User: The target is a type II toxin-antitoxin system RelE/ParE family toxin from Bacillota.

Target sequence: MEKKLVFEYIRDSDGTSEFEKFLDSMPLKDAAKLLAVIEKTEKYGLLVAAQNQWVKKLESNLFELRSKVGSNIQRAIYFHVVGDRYIITHGFTKKTQKTPEPEKKRARETRDRFLKEENNGNSKSK

Starting minibinder: QSLDEFIEDATPAQVLEIIIAYLGGQGGRNVDDILDILVRRFKEVIATIKSPAEQEQLREDFKDKSKKYIKDITEEQLAKAMKALQ

The two are predicted to dock like this:
Amino acid sequence: MEKKLVFEYIRDSDGTSEFEKFLDSMPLKDAAKLLAVIEKTEKYGLLVAAQNQWVKKLESNLFELRSKVGSNIQRAIYFHVVGDRYIITHGFTKKTQKTPEPEKKRARETRDRFLKEENNGNSKSK
Amino acid sequence: QSLDEFIEDATPAQVLEIIIAYLGGQGGRNVDDILDILVRRFKEVIATIKSPAEQEQLREDFKDKSKKYIKDITEEQLAKAMKALQ
């Protein structure tokens, strides 16, 4: 099946990913569901994902993927690069009613750094 | 069946297969690092299972799914991981 969009994950210079560490840190079913939400969003696109409440806009070019198993609420923040290419900055377990400002600030800074490198024409890692 | 119902009804083997497929599908990852994560996750699940037959089936599932999804896994890497799951 051809994907409608592609999620990539931010990686540090040593090749590690905070998002992969986040997935490794949570209960197994919570990780599996978040990955299934990501895969279905890639397959069916953002309109279908929004209709299923799998995604939500946080601010200009900053969005979240949404997953819940029981009372465990997981979020992954992402942004758009170009075409069908999207980047997940990191994930967190939501313990409050709203997305914490520190998480949005972290994602915004990561996005801005990534897009600055892309404008220099040589920052694509995949 | 909704995604919630699928995950709710999923067996440990089905849940673990999702994780293996995801990690194995990530290009550029060191196979040993992937296996370290997977061995930890499988140990957590095996520890909750009382039936020796079910435990052994889960180990066989780990072997089969790791070979299926983890690109460039060697027999030596797989054997090391299987030993760690005993």
């Amino acid at each position: 099946m051809e994907k409608k969009l592609v999620f990539e994950y931010i990686r540090d210079s040593d090749g590690t990913s905070e998002f992969e560490k986040f997935l490794d840190s949570m209960p197994l079913k919570d990780a599996a569901k978040l990955l299934a939400v990501i895969e279905k969003t890639e397959k069916y696109g953002l309109l279908v994902a929004a209709q299923n409440q799998w995604v939500k806009k946080l601010e200009s070019n900053l969005f979240e993927l949404r997953s819940k198993v029981g009372s465990n609420i997981q979020r992954a923040i992402y942004f758009h690069v170009v075409g069908d290419r999207y980047i997940i900055t990191h994930g967190f377990t939501k313990k409050t009613q709203k997305t914490p400002e520190p998480e949005k600030k972290r994602a915004r800074e990561t996005r801005d750094r990534f897009l600055k490198e892309e404008n220099n024409g040589n920052s694509k890692s995949k | 069946q909704s995604l919630d119902e699928f995950i709710e009804d999923a067996t440990p083997a089905q849940v673990l297969e999702i994780i293996i497929a995801y990690l194995g599908g990530q290009g550029g990852r060191n196979v040993d690092d992937i296996l370290d994560i997977l061995v930890r996750r499988f140990k957590e699940v095996i520890a909750t299972i009382k039936s020796p037959a079910e435990q052994e089936q889960l180990r066989e599932d780990f072997k089969d799914k790791s070979k299926k999804y983890i690109k460039d896994i060697t027999e030596e890497q797989l054997a090391k991981a299987m030993k760690a799951l005993q």

All structures and binding outcomes here are computed predictions, not measurements.

Summarise the binding consequence of the binder mutation L3F.

Expert: Predicted binding is reduced. Leu3, in the binder's first helix, rests against the target's Lys33, Ala36, Val37 and Lys40. With phenylalanine, no reliable bound arrangement emerges, perhaps because the ring is too bulky for that patch.

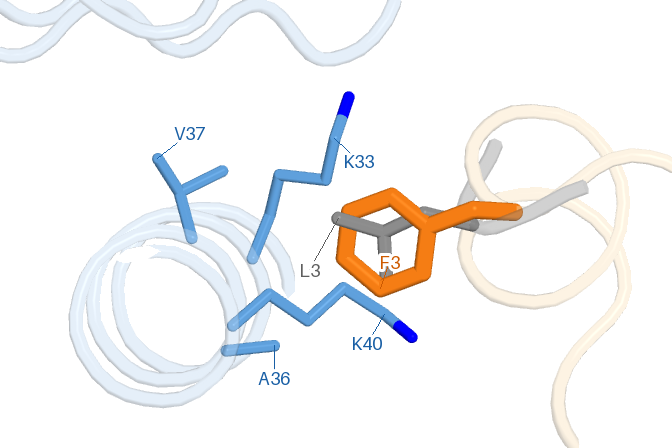
L3F beside target Lys33, Ala36, Val37 and Lys40, with the old side chain gray, the new one orange and target residues blue. Here and below, any dashes link polar atoms that lie close in one sampled model; some don't hold up in repeat predictions, and the text doesn't count them.

User: How does A10S fare against the best design so far?

Expert: It is predicted to fare about equally. Ala10, in a binder loop, only grazes target Lys29, and serine makes no lasting contact. Binder Ile7 and Glu8 lose their backbone hydrogen bonds to Lys29, and Val15 stops touching it, suggesting these contacts matter little.

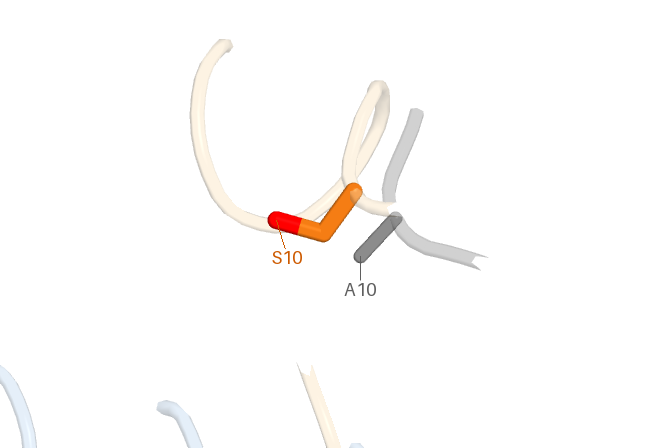
A10S, with no target residue near enough to be drawn.

User: Is R41H tolerated without loss of affinity?

Expert: No, predicted affinity falls sharply. Arg41, in the binder's third helix, forms a salt bridge with target Asp24, lies against Leu28 and hydrogen-bonds to the backbone of Leu23 and Met26. The variant cannot be placed with confidence. Histidine, shorter and mostly uncharged, probably neither keeps those interactions nor offers a good substitute.

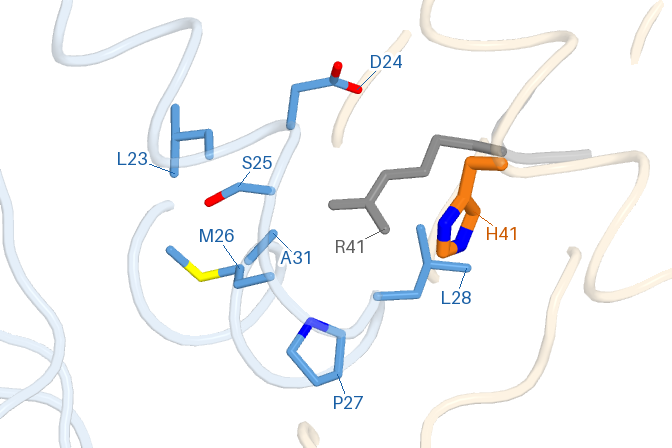
R41H overlaid on the earlier design's pose, near target Leu23, Asp24, Met26 and Leu28.

User: What do L3F, E8R and R29L together do to binding?

Expert: Predicted binding is greatly reduced. Besides repeating L3F, this round reverses the charge of binder Glu8, whose backbone in helix 1 bonds to target Lys29. It also removes the binder's loop residue Arg29, which pairs with target Glu20 but sits near the like-charged Arg11. No dependable complex results, so the blame cannot be divided.

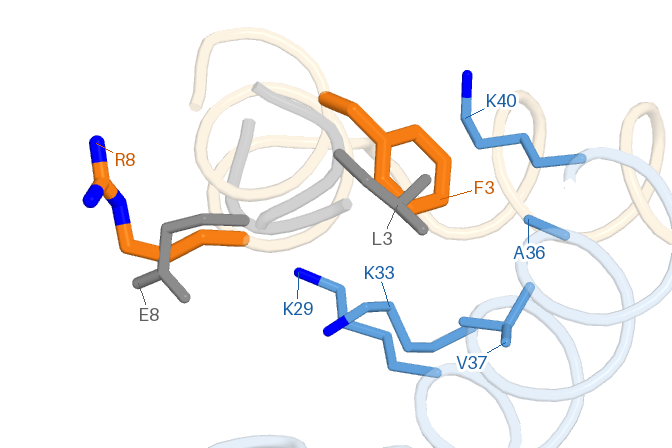
L3F and E8R with target Lys29, Lys33, Ala36, Val37 and Lys40.

User: How does the combination of I18L, R29K and R41S compare?

Expert: It fares worse in the prediction. Binder Ile18, in helix 2, touches target Ala32, and leucine keeps its hydrophobic character, just as lysine keeps the charge at 29. Serine lacks Arg41's reach toward target Asp24, a plausible cause, but the binding geometry is uncertain and no mutation is isolated.

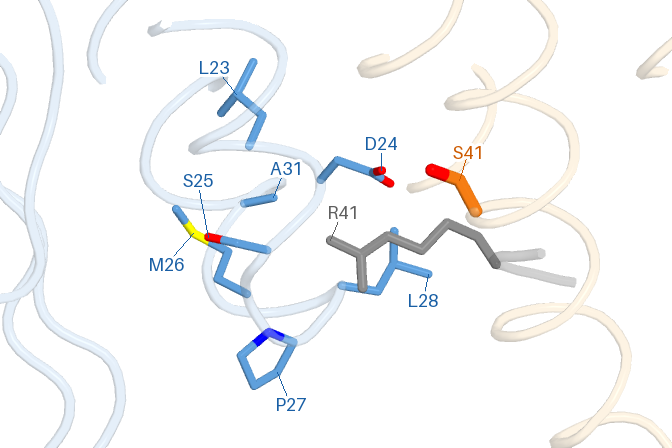
R41S near target Leu23, Asp24, Met26 and Leu28.

User: Is R41Q tolerated?

Expert: No, a large loss of affinity is predicted, with no convincing placement on the target. Glutamine can form hydrogen bonds, but it offers neither a charge for target Asp24 nor much hydrophobic surface for Leu28, which may explain why it replaces arginine so poorly.

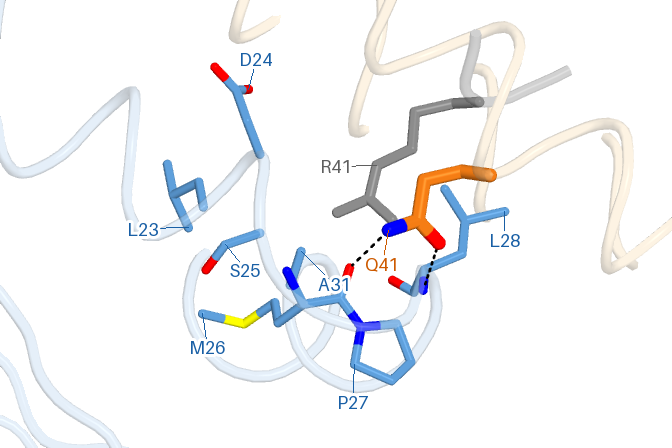
R41Q alongside target Asp24, Met26, Leu28 and Ala31.

User: Summarise the effect of L16K on binding.

Expert: Modelled binding is much weaker. Leu16, in binder helix 2, makes a hydrophobic contact with target Leu28. The variant has no well-defined bound position. A charge here may disturb that contact or the packing of the binder's own helices.

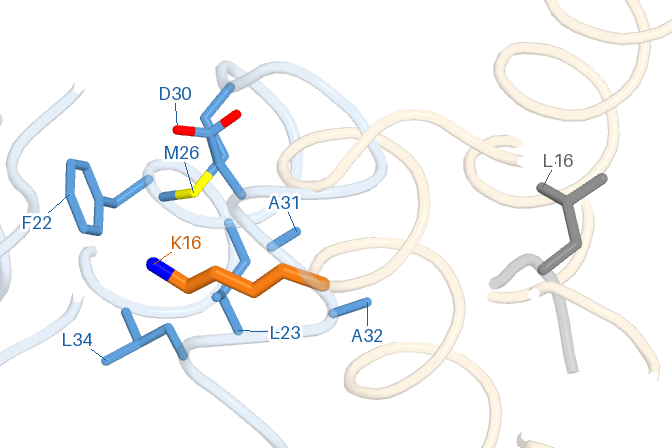
L16K overlaid on the earlier design's pose, near target Leu23, Met26, Ala31 and Ala32.

User: How does I18V fare?

Expert: About equally, by prediction. Valine is one carbon smaller than isoleucine but still meets target Ala32 from helix 2, so that carbon seems dispensable here. No mutation has been kept, and the starting sequence remains the best design so far.

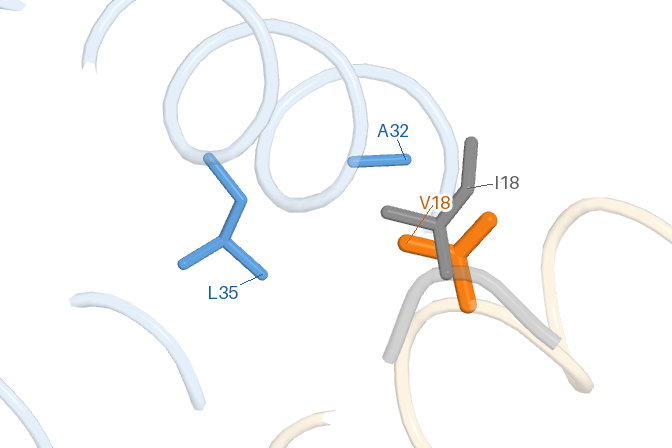
I18V next to target Ala32 and Leu35.

User: Are Y22Q, G27P and R41F tolerated together without loss of affinity?

Expert: Yes, and predicted affinity even improves greatly. In binder helix 2, Tyr22 hydrogen-bonds to target Tyr9 and touches Leu35, whereas Gln22 lies against Leu35 and Glu39. In the following loop, Gly27 has no stable contact, while Pro27 rests on target Glu8 and makes a backbone hydrogen bond to Arg11. Binder Phe41 gives up arginine's polar bonds and sits against target Leu28 and Ala31.

Elsewhere, binder Ile18 gains target Leu35 and Ala36, binder Leu23 gains Tyr9, and binder Ile7 loses Lys29 and Ala32. Proline may stiffen the loop and phenylalanine may suit its hydrophobic neighbours, but no one mutation can take the credit. All three carry forward in the best design so far.

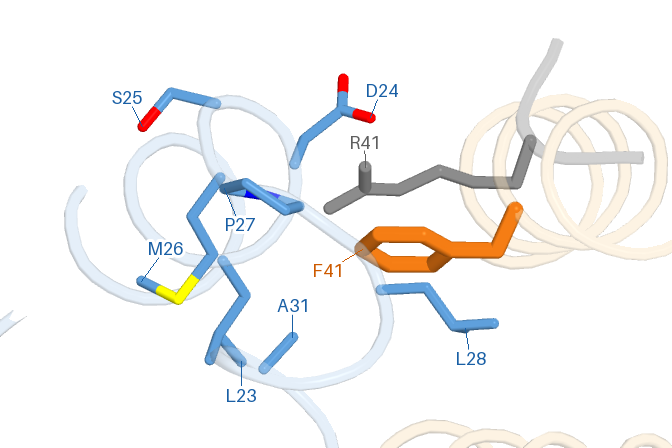
R41F with target Asp24, Leu28 and Ala31.

User: What is the binding consequence of E44A on that design?

Expert: Predicted binding is reduced. Glu44, in binder helix 3, touches target Leu28 and hydrogen-bonds to its backbone, and alanine does neither. The mutation also removes a negative charge, so the lost contacts need not be the cause.

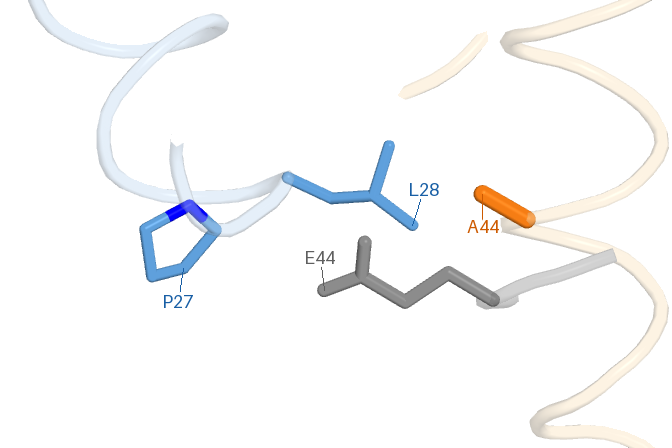
E44A near target Pro27 and Leu28.

User: How does I7Q fare against the best design so far?

Expert: It is expected to bind about equally. Ile7, in binder helix 1, leans on target Lys33, while glutamine finds no consistent partner. That contact appears to contribute little, and the mutation is not kept.

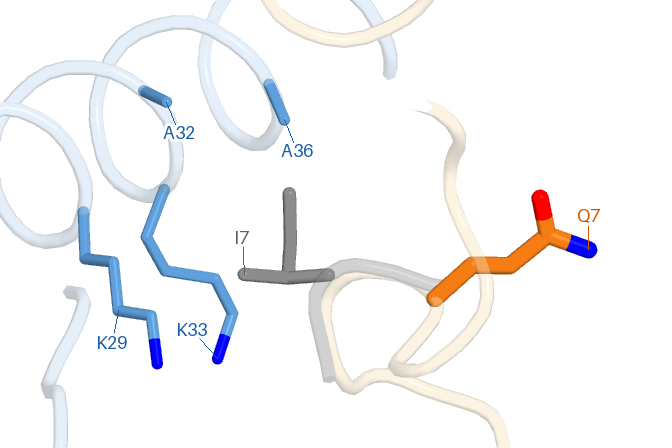
I7Q with target Lys29, Ala32, Lys33 and Ala36.

User: Is R40K tolerated without loss of affinity?

Expert: Yes, with predicted affinity essentially unchanged. Arg40, in binder helix 3, forms a salt bridge with target Asp24. Lysine instead lies against that residue and hydrogen-bonds to its backbone, apparently a fair exchange that preserves the positive charge. Arg40 stays.

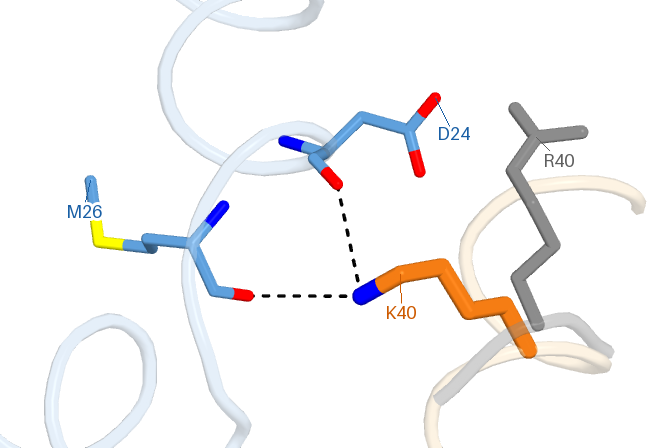
R40K beside target Asp24 and Met26.

User: Summarise what E44D does to binding.

Expert: Predicted binding is about unaltered. Like alanine, aspartate loses the contacts with target Leu28, so contacts do not explain their different outcomes. The negative charge may be what counts, possibly because that target helix carries several lysines. Glu44 stays.

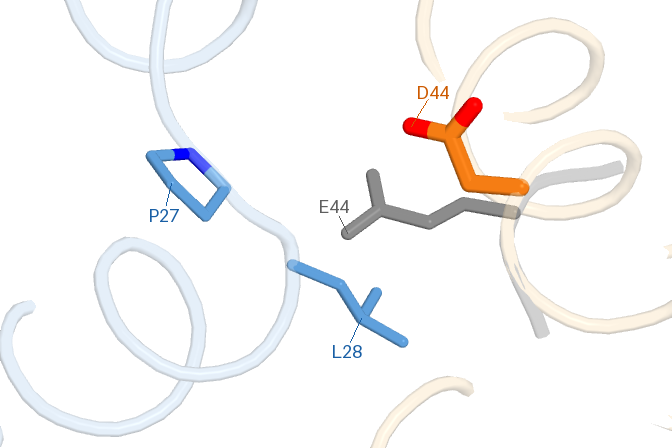
E44D near target Pro27 and Leu28.

User: How does a variant with L3I, Q22Y and Q26V fare?

Expert: Far worse, according to the prediction. Binder Ile3 keeps leucine's contacts with target Ala36, Val37 and Trp54 and adds Lys33 and Lys40. Binder Tyr22 adds target Ile38 and a hydrogen bond to Glu42. In the binder loop, however, Gln26 hydrogen-bonds to the backbone of target Phe7 and Tyr9 and touches Glu8, whereas valine only touches Tyr9.

Binder Ile18, Leu23 and Ile34 also lose target Leu35, Tyr9 and Glu20, respectively. A looser hold on the target strand may outweigh the added contacts, although this round cannot separate the three mutations.

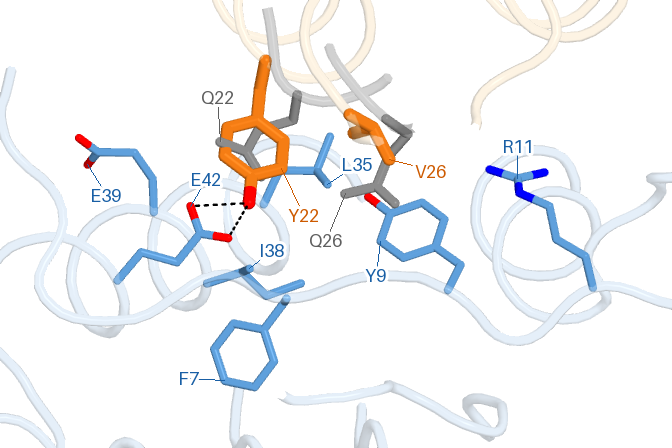
Q22Y and Q26V with target Phe7, Tyr9, Leu35, Ile38, Glu39 and Glu42.

User: Is Q22L tolerated on its own?

Expert: No, predicted affinity drops. Leucine meets target Leu35 and Glu39 as glutamine does, but binder Ile18 loses its contact with target Ala36. A polar amide may suit the charged Glu39 better, or the branched leucine may shift how helix 2 sits.

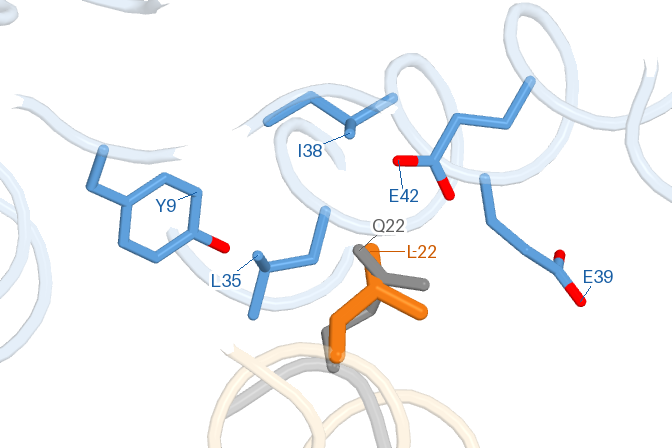
Q22L among target Tyr9, Leu35, Ile38 and Glu39.

User: What is the consequence of combining D4E, Q22Y and P27E?

Expert: Computed binding is greatly reduced. In binder helix 1, Asp4's salt bridge to target Lys33 dwindles to a glancing contact with glutamate. Binder Tyr22 leaves target Glu39, lies against Tyr9, Leu35 and Ile38, and hydrogen-bonds to the backbone of Phe7, while binder Gln26 loses its own bond there. Binder Glu27 keeps the backbone bond to target Arg11 but loses proline's contact with Glu8.

Binder Ile18 and Leu23 also part from target Ala36 and Tyr9, respectively. Both rounds that restore Tyr22 do badly, hinting that the ring crowds this region, but neither tests it alone.

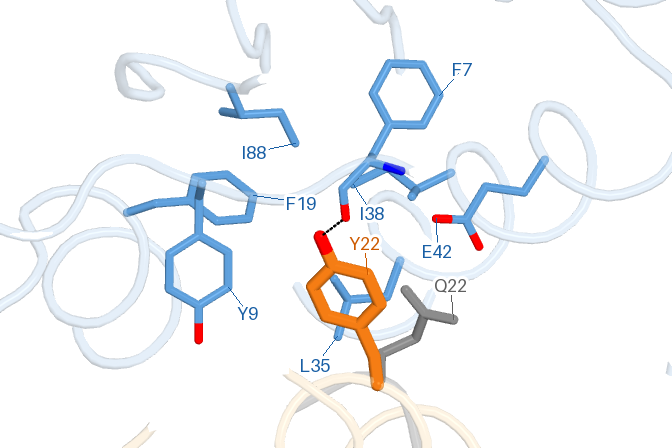
Q22Y with target Phe7, Tyr9, Leu35 and Ile38.

User: How does A21R fare against the best design so far?

Expert: It is predicted to fare better. Ala21, in binder helix 2, has no regular contact with the target, whereas arginine reaches target Glu39 and forms a salt bridge. The neighbouring binder Gln22 also gains a hydrogen bond to Glu39. Giving that carboxylate two partners probably explains the improvement, and A21R carries forward.

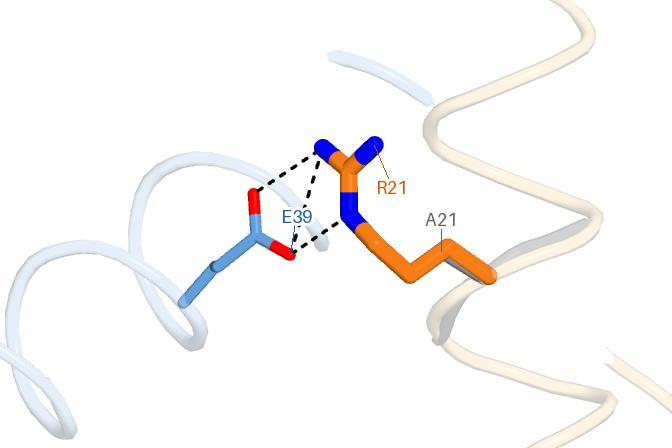
A21R beside target Glu39.

User: Are D4N, R29V and R40H tolerated together?

Expert: No, predicted affinity falls steeply, and the binder's position becomes uncertain. Binder Asp4 and Arg40 form salt bridges with target Lys33 and Asp24, and Arg40 also bonds to the backbone of target Asp24 and Met26. Binder Arg29 only brushes target Arg11 and Glu20. Neutral asparagine and mostly neutral histidine would forfeit both bridges, a likely cause, though the individual effects are unresolved.

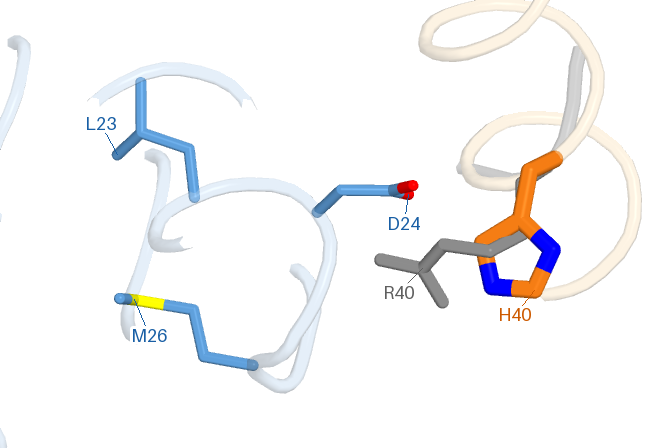
R40H overlaid on the earlier design's pose, near target Leu23, Asp24 and Met26.

User: Which design is best overall?

Expert: The one carrying A21R, Y22Q, G27P and R41F, which is predicted to bind far better than the start and has a confidently modelled interface.

Its sequence is: QSLDEFIEDATPAQVLEIIIRQLGGQPGRNVDDILDILVRFFKEVIATIKSPAEQEQLREDFKDKSKKYIKDITEEQLAKAMKALQ

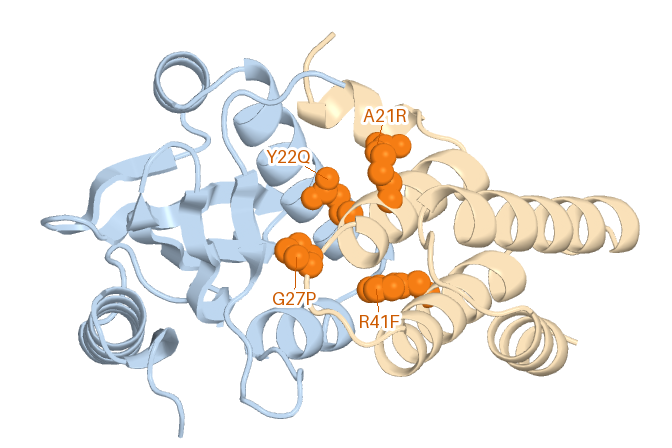
The whole final complex, with the target pale blue, the binder pale orange and the side chains that differ from the start as orange spheres.

User: What does this target want from a binder?

Expert: The predictions favor a hydrophobic face along the target helix bearing Leu28, Ala31, Ala32, Leu35, Ala36 and Val37. Binder Leu3, Val15, Ile18, Ile19, Phe41 and Val45 supply it. Alongside, binder Leu23, Gln26 and Pro27 hold the target stretch from Phe7 to Arg11 through close packing and hydrogen bonds. Gln22, Pro27 and Phe41 are favored as a set, and glutamine at 22 also beats leucine directly.

Around that face, they favor complementary polar groups: binder Arg21 and Gln22 for target Glu39, binder Asp4 for target Lys33, and arginine or lysine at binder position 40 for target Asp24. Either acidic residue serves at 44, while binder positions 7, 10 and 18 tolerate glutamine, serine and valine, respectively.

They disfavor phenylalanine at binder position 3, lysine at 16, histidine or glutamine at 41, and alanine at 44. Combinations that restore Tyr22 while replacing Gln26 or Pro27 are also predicted to weaken binding, as is the one that strips the charges from Asp4, Arg29 and Arg40.